Q: The target is an aspartyl-phosphate phosphatase Spo0E family protein from Paenibacillaceae, possibly a single domain of it.

Target sequence: MIPLLAVLEEEKQKLNELGRRSLEQGIPLFQNDALQAQSRKVDELIVRLQREAELEKEPNKLTIKGR

Starting minibinder: NKQLSPDQMIALVRAMRVAKRIKKRKEEEEEGEEEEEEEEEERAFLRTVLKEATRAVEDEEEEYSEEALDAFREVIRIISKALA

The predicted pose of the binder on its target:
Amino acid sequence: MIPLLAVLEEEKQKLNELGRRSLEQGIPLFQNDALQAQSRKVDELIVRLQREAELEKEPNKLTIKGR
Amino acid sequence: NKQLSPDQMIALVRAMRVAKRIKKRKEEEEEGEEEEEEEEEERAFLRTVLKEATRAVEDEEEEYSEEALDAFREVIRIISKALA
């Protein structure tokens, strides 16, 4: 019920804000731990979203490998 | 001047993480057949990001902000080391 897509969009915006602040402060993106953690969080949500979409609809989605 | 979009930021940061993982594998020589297939996909992704980032830095018509250019330069440096 709670749309995973809405959560993903919110977390993408947070990632973008962290990245912009890092650049403004002169902190390399690669060395910004908070940004890297947020990036992993966003990636996990993308994987979850793709997995759920594969089960319900949408052609040309990646198939879960193994199992 | 153009700023990075959220999707661009996501891709650049992911590329940095992927590049770090590949570089670490090379230093530890932990490659197997299944890892070679996954690594080829990762390398293809990195080449795509490298190509796009290089174009963004070198093409004056793009008019990216200096902050965005710094991000592209950072990812170019990291990817180049990983793929070398």
């Amino acid at each position: 019920m709670i749309p995973l897509l809405a959560v993903l969009e919110e977390e993408k915006q947070k990632l973008n804000e962290l990245g912009r602040r890092s650049l403004e402060q002169g902190i390399p993106l690669f060395q910004n731990d908070a940004l890297q953690a947020q990036s992993r969080k966003v990636d996990e949500l993308i994987v979850r979203l793709q997995r759920e979409a594969e089960l319900e609809k949408e052609p040309n989605k990646l198939t879960i490998k193994g199992r | 001047n153009k700023q990075l979009s959220p999707d661009q930021m996501i891709a650049l940061v992911r590329a940095m993480r992927v590049a770090k993982r590949i570089k670490k594998r090379k230093e530890e020589e932990e490659e197997g057949e299944e890892e070679e297939e996954e690594e080829e996909e990762e390398r293809a992704f990195l080449r795509t990001v490298l190509k796009e980032a290089t174009r963004a830095v070198e093409d004056e018509e793009e008019e990216y902000s200096e902050e965005a250019l710094d991000a592209f330069r950072e990812v170019i440096r990291i990817i180049s080391k990983a793929l070398a």

All structures and binding effects here are computed, not measured.

What happens when binder Glu67, which touches the target's Leu23 and Glu24 from helix 3, changes to Asn?

A: The mutant ranks better and becomes the reference, the design that subsequent substitutions build on and are compared with. Asn67 keeps the Leu23 contact, and the gain probably comes from no longer holding a negative charge close to the target's Glu24.

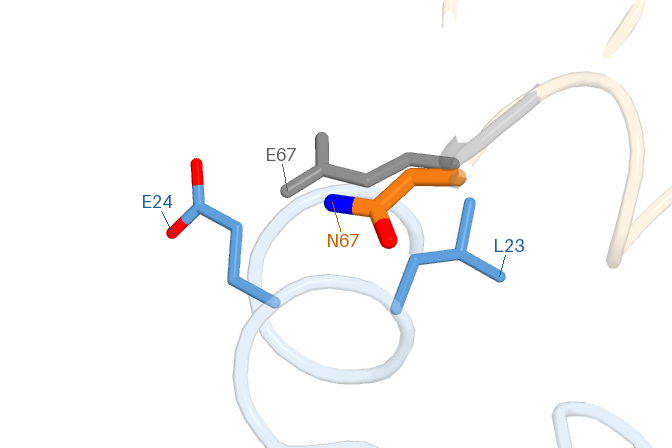
Binder Glu67 to Asn, with the old side chain in gray, the new one in orange and target Leu23 and Glu24 in blue. Each close-up shows one of several predicted models, with close polar atoms joined by dashes; the text goes by what most predictions agree on, which may be fewer bonds.

Q: What about binder Asn67 to Asp, at that same contact with target Leu23?

A: The ranking is about the same, so Asn stays. Asp67 also touches Leu23. Since an acid is tolerated here, the trouble with Glu may be its longer reach toward target Glu24.

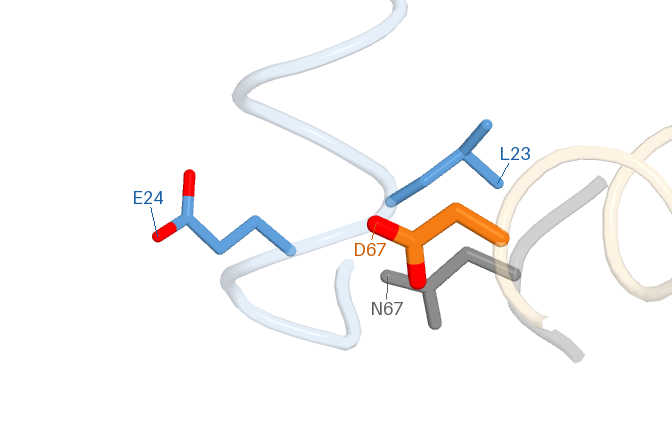
Binder Asn67 to Asp, with target Leu23 and Glu24.

Q: Farther along helix 3, binder Ile78 rests against target Phe30. How does Ile78 to Met fare?

A: Predicted affinity rises, and Met78 joins the reference. Its partner is still Phe30. The flexible, unbranched chain may fit the ring more comfortably, though the contacts alone don't explain the gain.

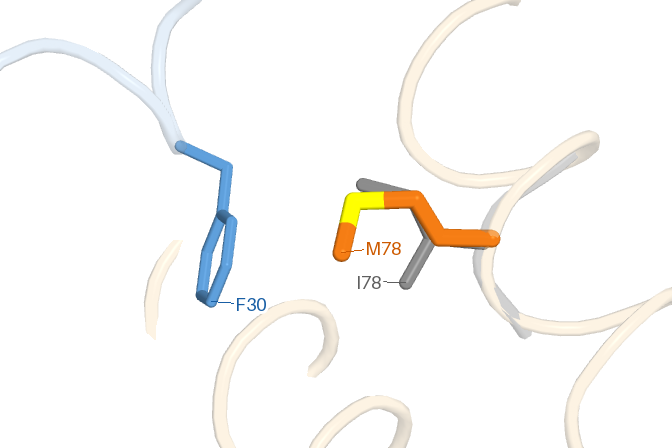
Binder Ile78 to Met, with target Phe30.

Q: In helix 1, binder Arg17 hydrogen-bonds to target Ser39, lies against Arg40 and forms a salt bridge with Asp43. What does Arg17 to His do?

A: It ranks far worse, and Arg stays. His17 only grazes target Gln36. Histidine is shorter and mostly uncharged, so it probably can neither reach Asp43 nor complement its charge.

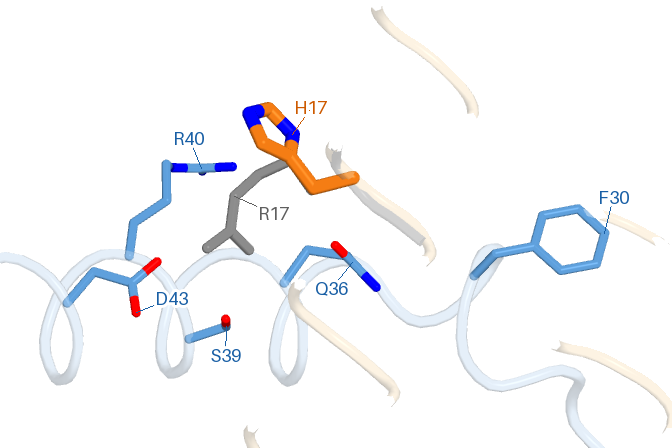
Binder Arg17 to His, with target Phe30, Gln36, Ser39, Arg40 and Asp43.

Q: Binder Glu74, in helix 3, touches target Pro28 and Leu29 and hydrogen-bonds to the backbone of Leu29 and Phe30. What about Glu74 to Met?

A: The predicted effect is negative, so the reference is unchanged. Met74 finds no lasting partner on the target. Despite the hydrophobic side chains nearby, this spot seems to favor a polar group that can bond to the backbone.

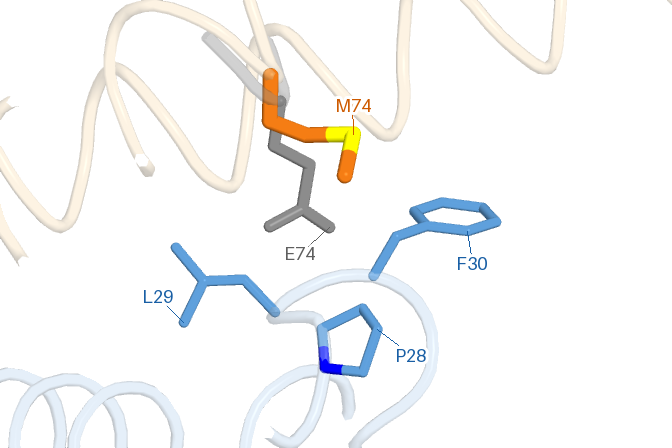
Binder Glu74 to Met, with target Pro28, Leu29 and Phe30.

Q: Binder Asn67 still touches target Leu23. How does Asn67 to Asp compare now that the binder carries Met78?

A: Again there is little difference, and Asn is retained. Asp67 maintains the Leu23 contact, supporting the idea that either short side chain suits this position.

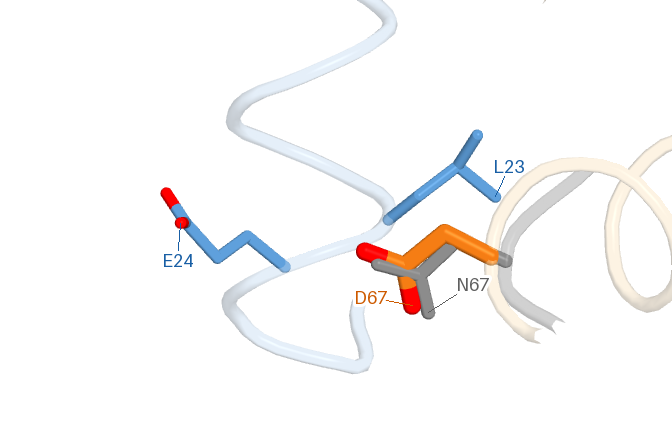
Binder Asn67 to Asp, shown with target Leu23 and Glu24.

Q: Binder Leu4, in the loop before helix 1, just brushes target Asn16 and Leu23. What follows from Leu4 to Phe?

A: This mutant ranks lower and is set aside. Phe4 contacts Leu23 and makes a backbone hydrogen bond to Asn16. However, binder Ala71 loses target Leu23, and binder Glu74 loses both target Pro28 and its bond to the Leu29 backbone. Accommodating the ring may cost helix 3 more than the loop gains.

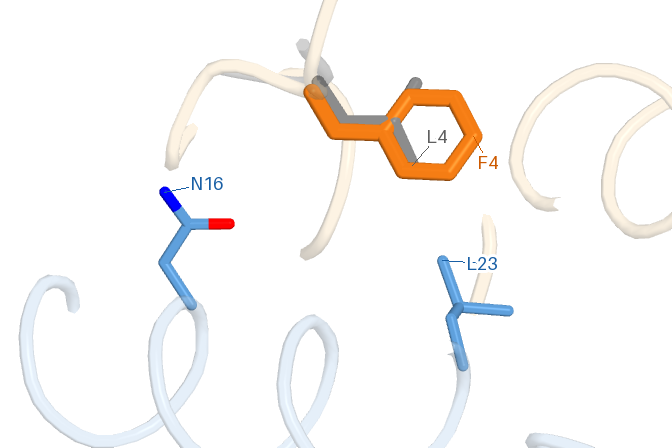
Binder Leu4 to Phe, with target Asn16 and Leu23.

Q: Binder Met78 lies against target Phe30. What is the effect of Met78 to Ser?

A: Predicted affinity falls, so Met remains. Ser78 makes no consistent contact with the target, probably because it is too small and polar to cover the aromatic ring.

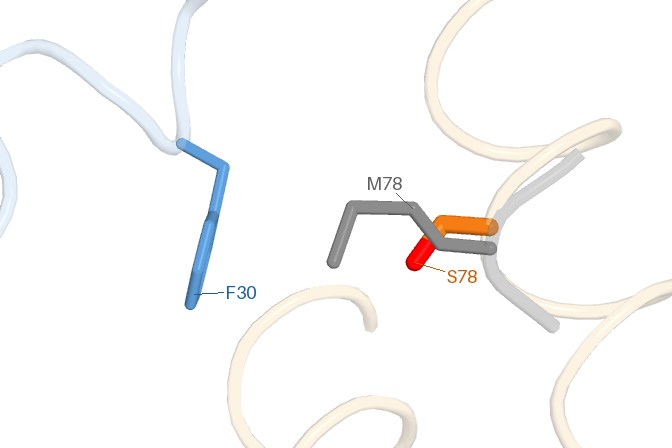
Binder Met78 to Ser, with target Phe30.

Q: Suppose binder Pro6 to His is paired with Arg17 to His. Pro6, in helix 1, touches target Lys12 and Asn16, while Arg17 engages target Ser39, Arg40 and Asp43.

A: The pair ranks far lower and is dropped. The prediction cannot place this binder reliably, so its contacts are unknown. Arg17 to His is very unfavorable alone and could account for the result, leaving the effect of His6 unclear.

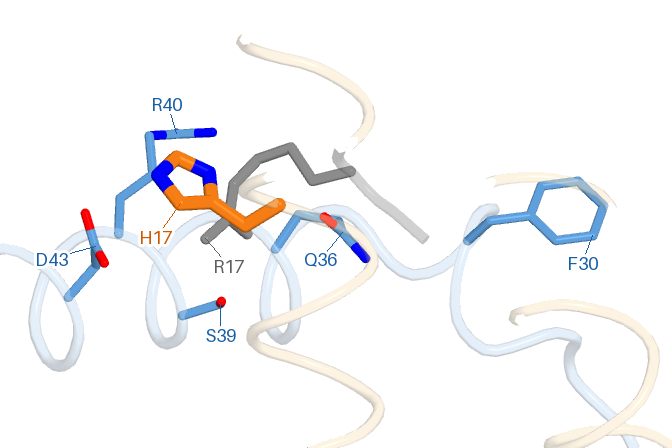
Binder Arg17 to His, shown with target Phe30, Gln36, Ser39, Arg40 and Asp43.

Q: How about binder Asp7 to Arg with Glu74 to Tyr? Asp7, in helix 1, forms a salt bridge with target Lys12, and Glu74 meets target Pro28, Leu29 and Phe30.

A: The predicted effect is strongly negative, and neither is kept. Arg7 has no stable target partner, and Tyr74 touches Phe30 without the backbone bonds. Binder Leu4 and Met9 gain target Leu23, Met9 trades target Asn16 for Leu29, and binder Ile10 loses target Lys12 and Val42. The missing polar interactions probably matter, but the two substitutions' shares can't be separated.

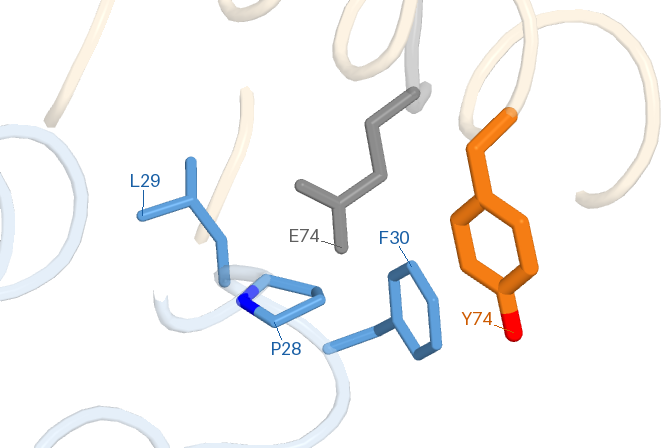
Binder Glu74 to Tyr, with target Pro28, Leu29 and Phe30.

Q: And binder Ile10 to Thr with Glu74 to Gln? Ile10, in helix 1, contacts target Lys12, Leu15 and Val42, while Glu74 still holds the target's Pro28 to Phe30 stretch.

A: This mutant ranks higher, and both substitutions enter the reference. Thr10 touches only Leu15, and Gln74 keeps only the hydrogen bond to the Leu29 backbone. Binder Asp70 gains target Leu23, while binder Asp7 comes near the like-charged target Glu9. These contacts don't readily explain the improvement, and neither substitution can be credited alone.

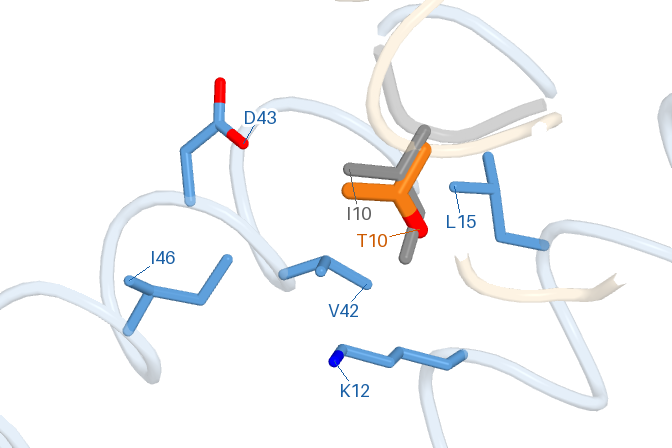
Binder Ile10 to Thr, with target Lys12, Leu15, Val42, Asp43 and Ile46.

Q: In this reference, binder Leu4 makes a backbone hydrogen bond to target Asn16. What does Leu4 to Met change?

A: Predicted affinity holds roughly steady, and Leu stays. Met4 preserves the bond, plausibly because a backbone interaction depends little on the side chain. Binder Thr10 loses target Leu15 without an evident cost.

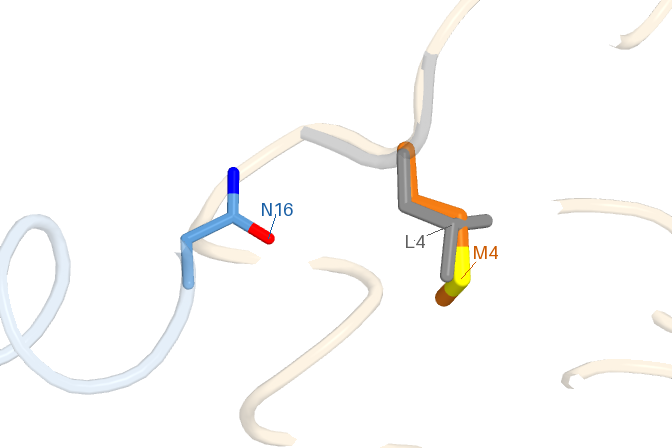
Binder Leu4 to Met, with target Asn16.

Q: Binder Arg17 still bonds with target Ser39 and Asp43 and leans on Arg40. How does Arg17 to Tyr do?

A: Predicted affinity falls sharply, so the reference stands. Tyr17 contacts target Gln36 instead, while binder Val13 loses target Ser39 and binder Lys20 loses target Phe30. A neutral ring cannot replace the salt bridge, and it may also unsettle its neighbors.

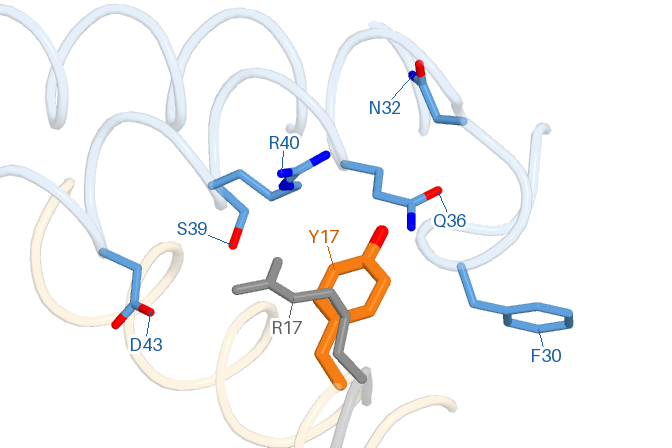
Binder Arg17 to Tyr, with target Phe30, Asn32, Gln36, Ser39, Arg40 and Asp43.

Q: What of binder Met16 to Ile with Gln74 to Phe? Met16, in helix 1, sits against target Leu29 and Phe30, and Gln74 bonds to the Leu29 backbone.

A: Together they rank far worse and are not carried forward. Both new residues touch only Phe30. Binder Lys20 and Met78 lose that ring, and binder Asp70 loses target Leu23. Losing hold of Leu29 and crowding Phe30 are plausible causes, though neither substitution is isolated.

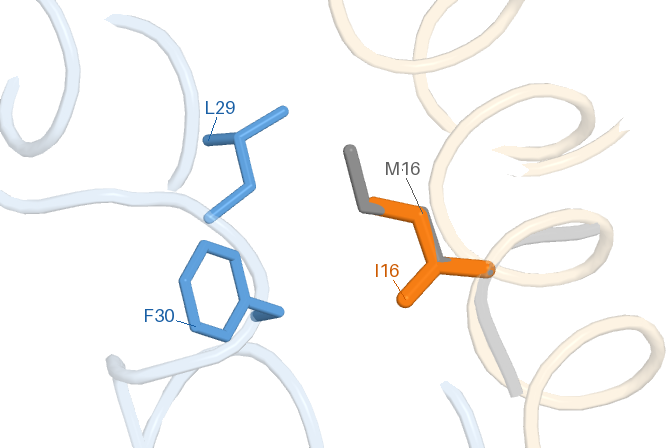
Binder Met16 to Ile, with target Leu29 and Phe30.

Q: Binder Ala71, in helix 3, touches target Leu23. What comes of Ala71 to Phe?

A: The mutant ranks much lower, leaving Ala in place. Phe71 reaches target Leu23 and Leu29, but binder Gln74 loses its backbone bond to Leu29. Binder Thr10 and Asp70 also part from target Leu15 and Leu23, respectively. The large ring probably wedges the surfaces apart.

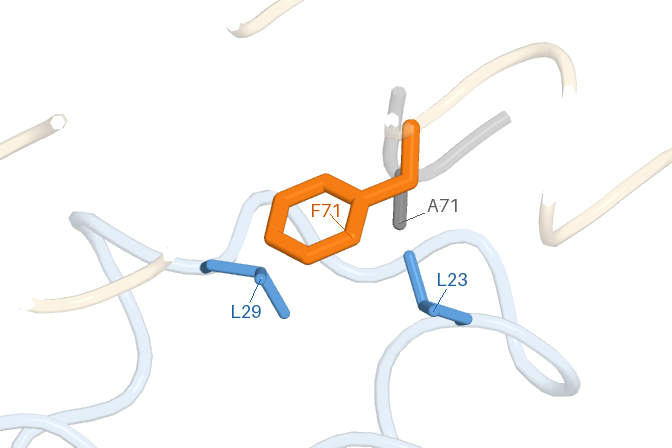
Binder Ala71 to Phe, with target Leu23 and Leu29.

Q: Where does binder Arg17 to Trp land, given the arginine's contacts with target Ser39, Arg40 and Asp43?

A: It has a large negative predicted effect, and Arg is retained. Trp17 lies against target Phe30 and Gln36. Binder Val13, Lys20 and Asp70 lose target Ser39, Phe30 and Leu23, respectively. As with His and Tyr, a ring seems a poor replacement for arginine's reach and charge.

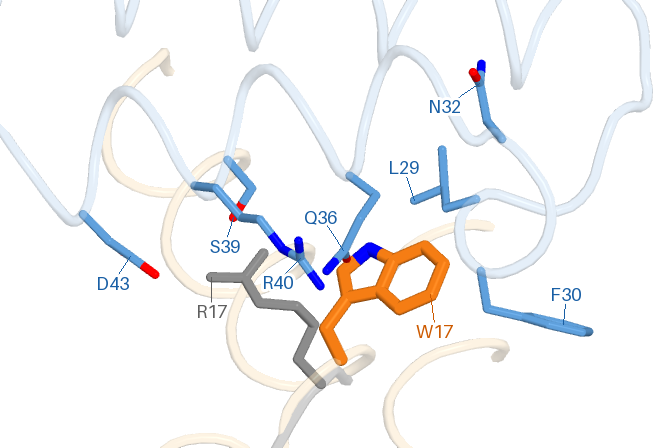
Binder Arg17 to Trp, with target residues including Phe30, Gln36, Ser39, Arg40 and Asp43.

Q: Binder Met78 still contacts target Phe30. What happens with Met78 to Ile?

A: The two rank about level, so Met stays. Ile78 only skims Phe30. Met's earlier advantage doesn't reappear, which suggests it is modest or depends on the surrounding residues.

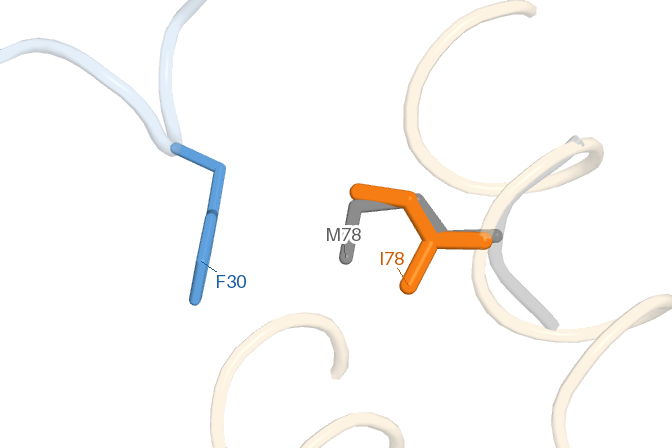
Binder Met78 to Ile, with target Phe30.

Q: Which design ranks best overall?

A: The binder carrying Ile10 to Thr, Glu67 to Asn, Glu74 to Gln and Ile78 to Met. It ranks far better than the start, and its interface is predicted with confidence.

Its sequence is: NKQLSPDQMTALVRAMRVAKRIKKRKEEEEEGEEEEEEEEEERAFLRTVLKEATRAVEDEEEEYSENALDAFRQVIRMISKALA

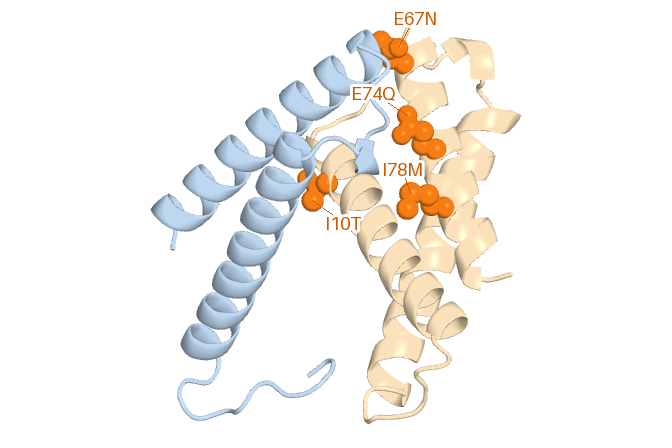
The whole final complex, with the target in pale blue, the binder in pale orange and side chains that differ from the start as orange spheres.

Q: What does this target want from a binder?

A: On binder helix 1, the predictions most clearly favor Arg17, long and positive, facing target Ser39 and Asp43. Binder Met9, Val13 and Met16 supply hydrophobic contacts with target Leu15, Leu35, Leu29 and Phe30, and binder Asp7 pairs with target Lys12, although their individual contributions are untested.

On helix 3, they favor a short polar residue, Asn or Asp, at 67 and a small one at 71, both beside target Leu23. Position 78 suits a hydrophobic chain such as Met or Ile near target Phe30. Position 74 does best with a side chain that hydrogen-bonds to the target's Leu29 backbone, either Glu or, alongside binder Thr10, Gln.

The predictions argue against a long acid near target Glu24, Ser at binder position 78, and giving up the backbone bond from position 74. They also disfavor aromatic rings at binder positions 4, 17 and 71, where new contacts come at the expense of existing ones.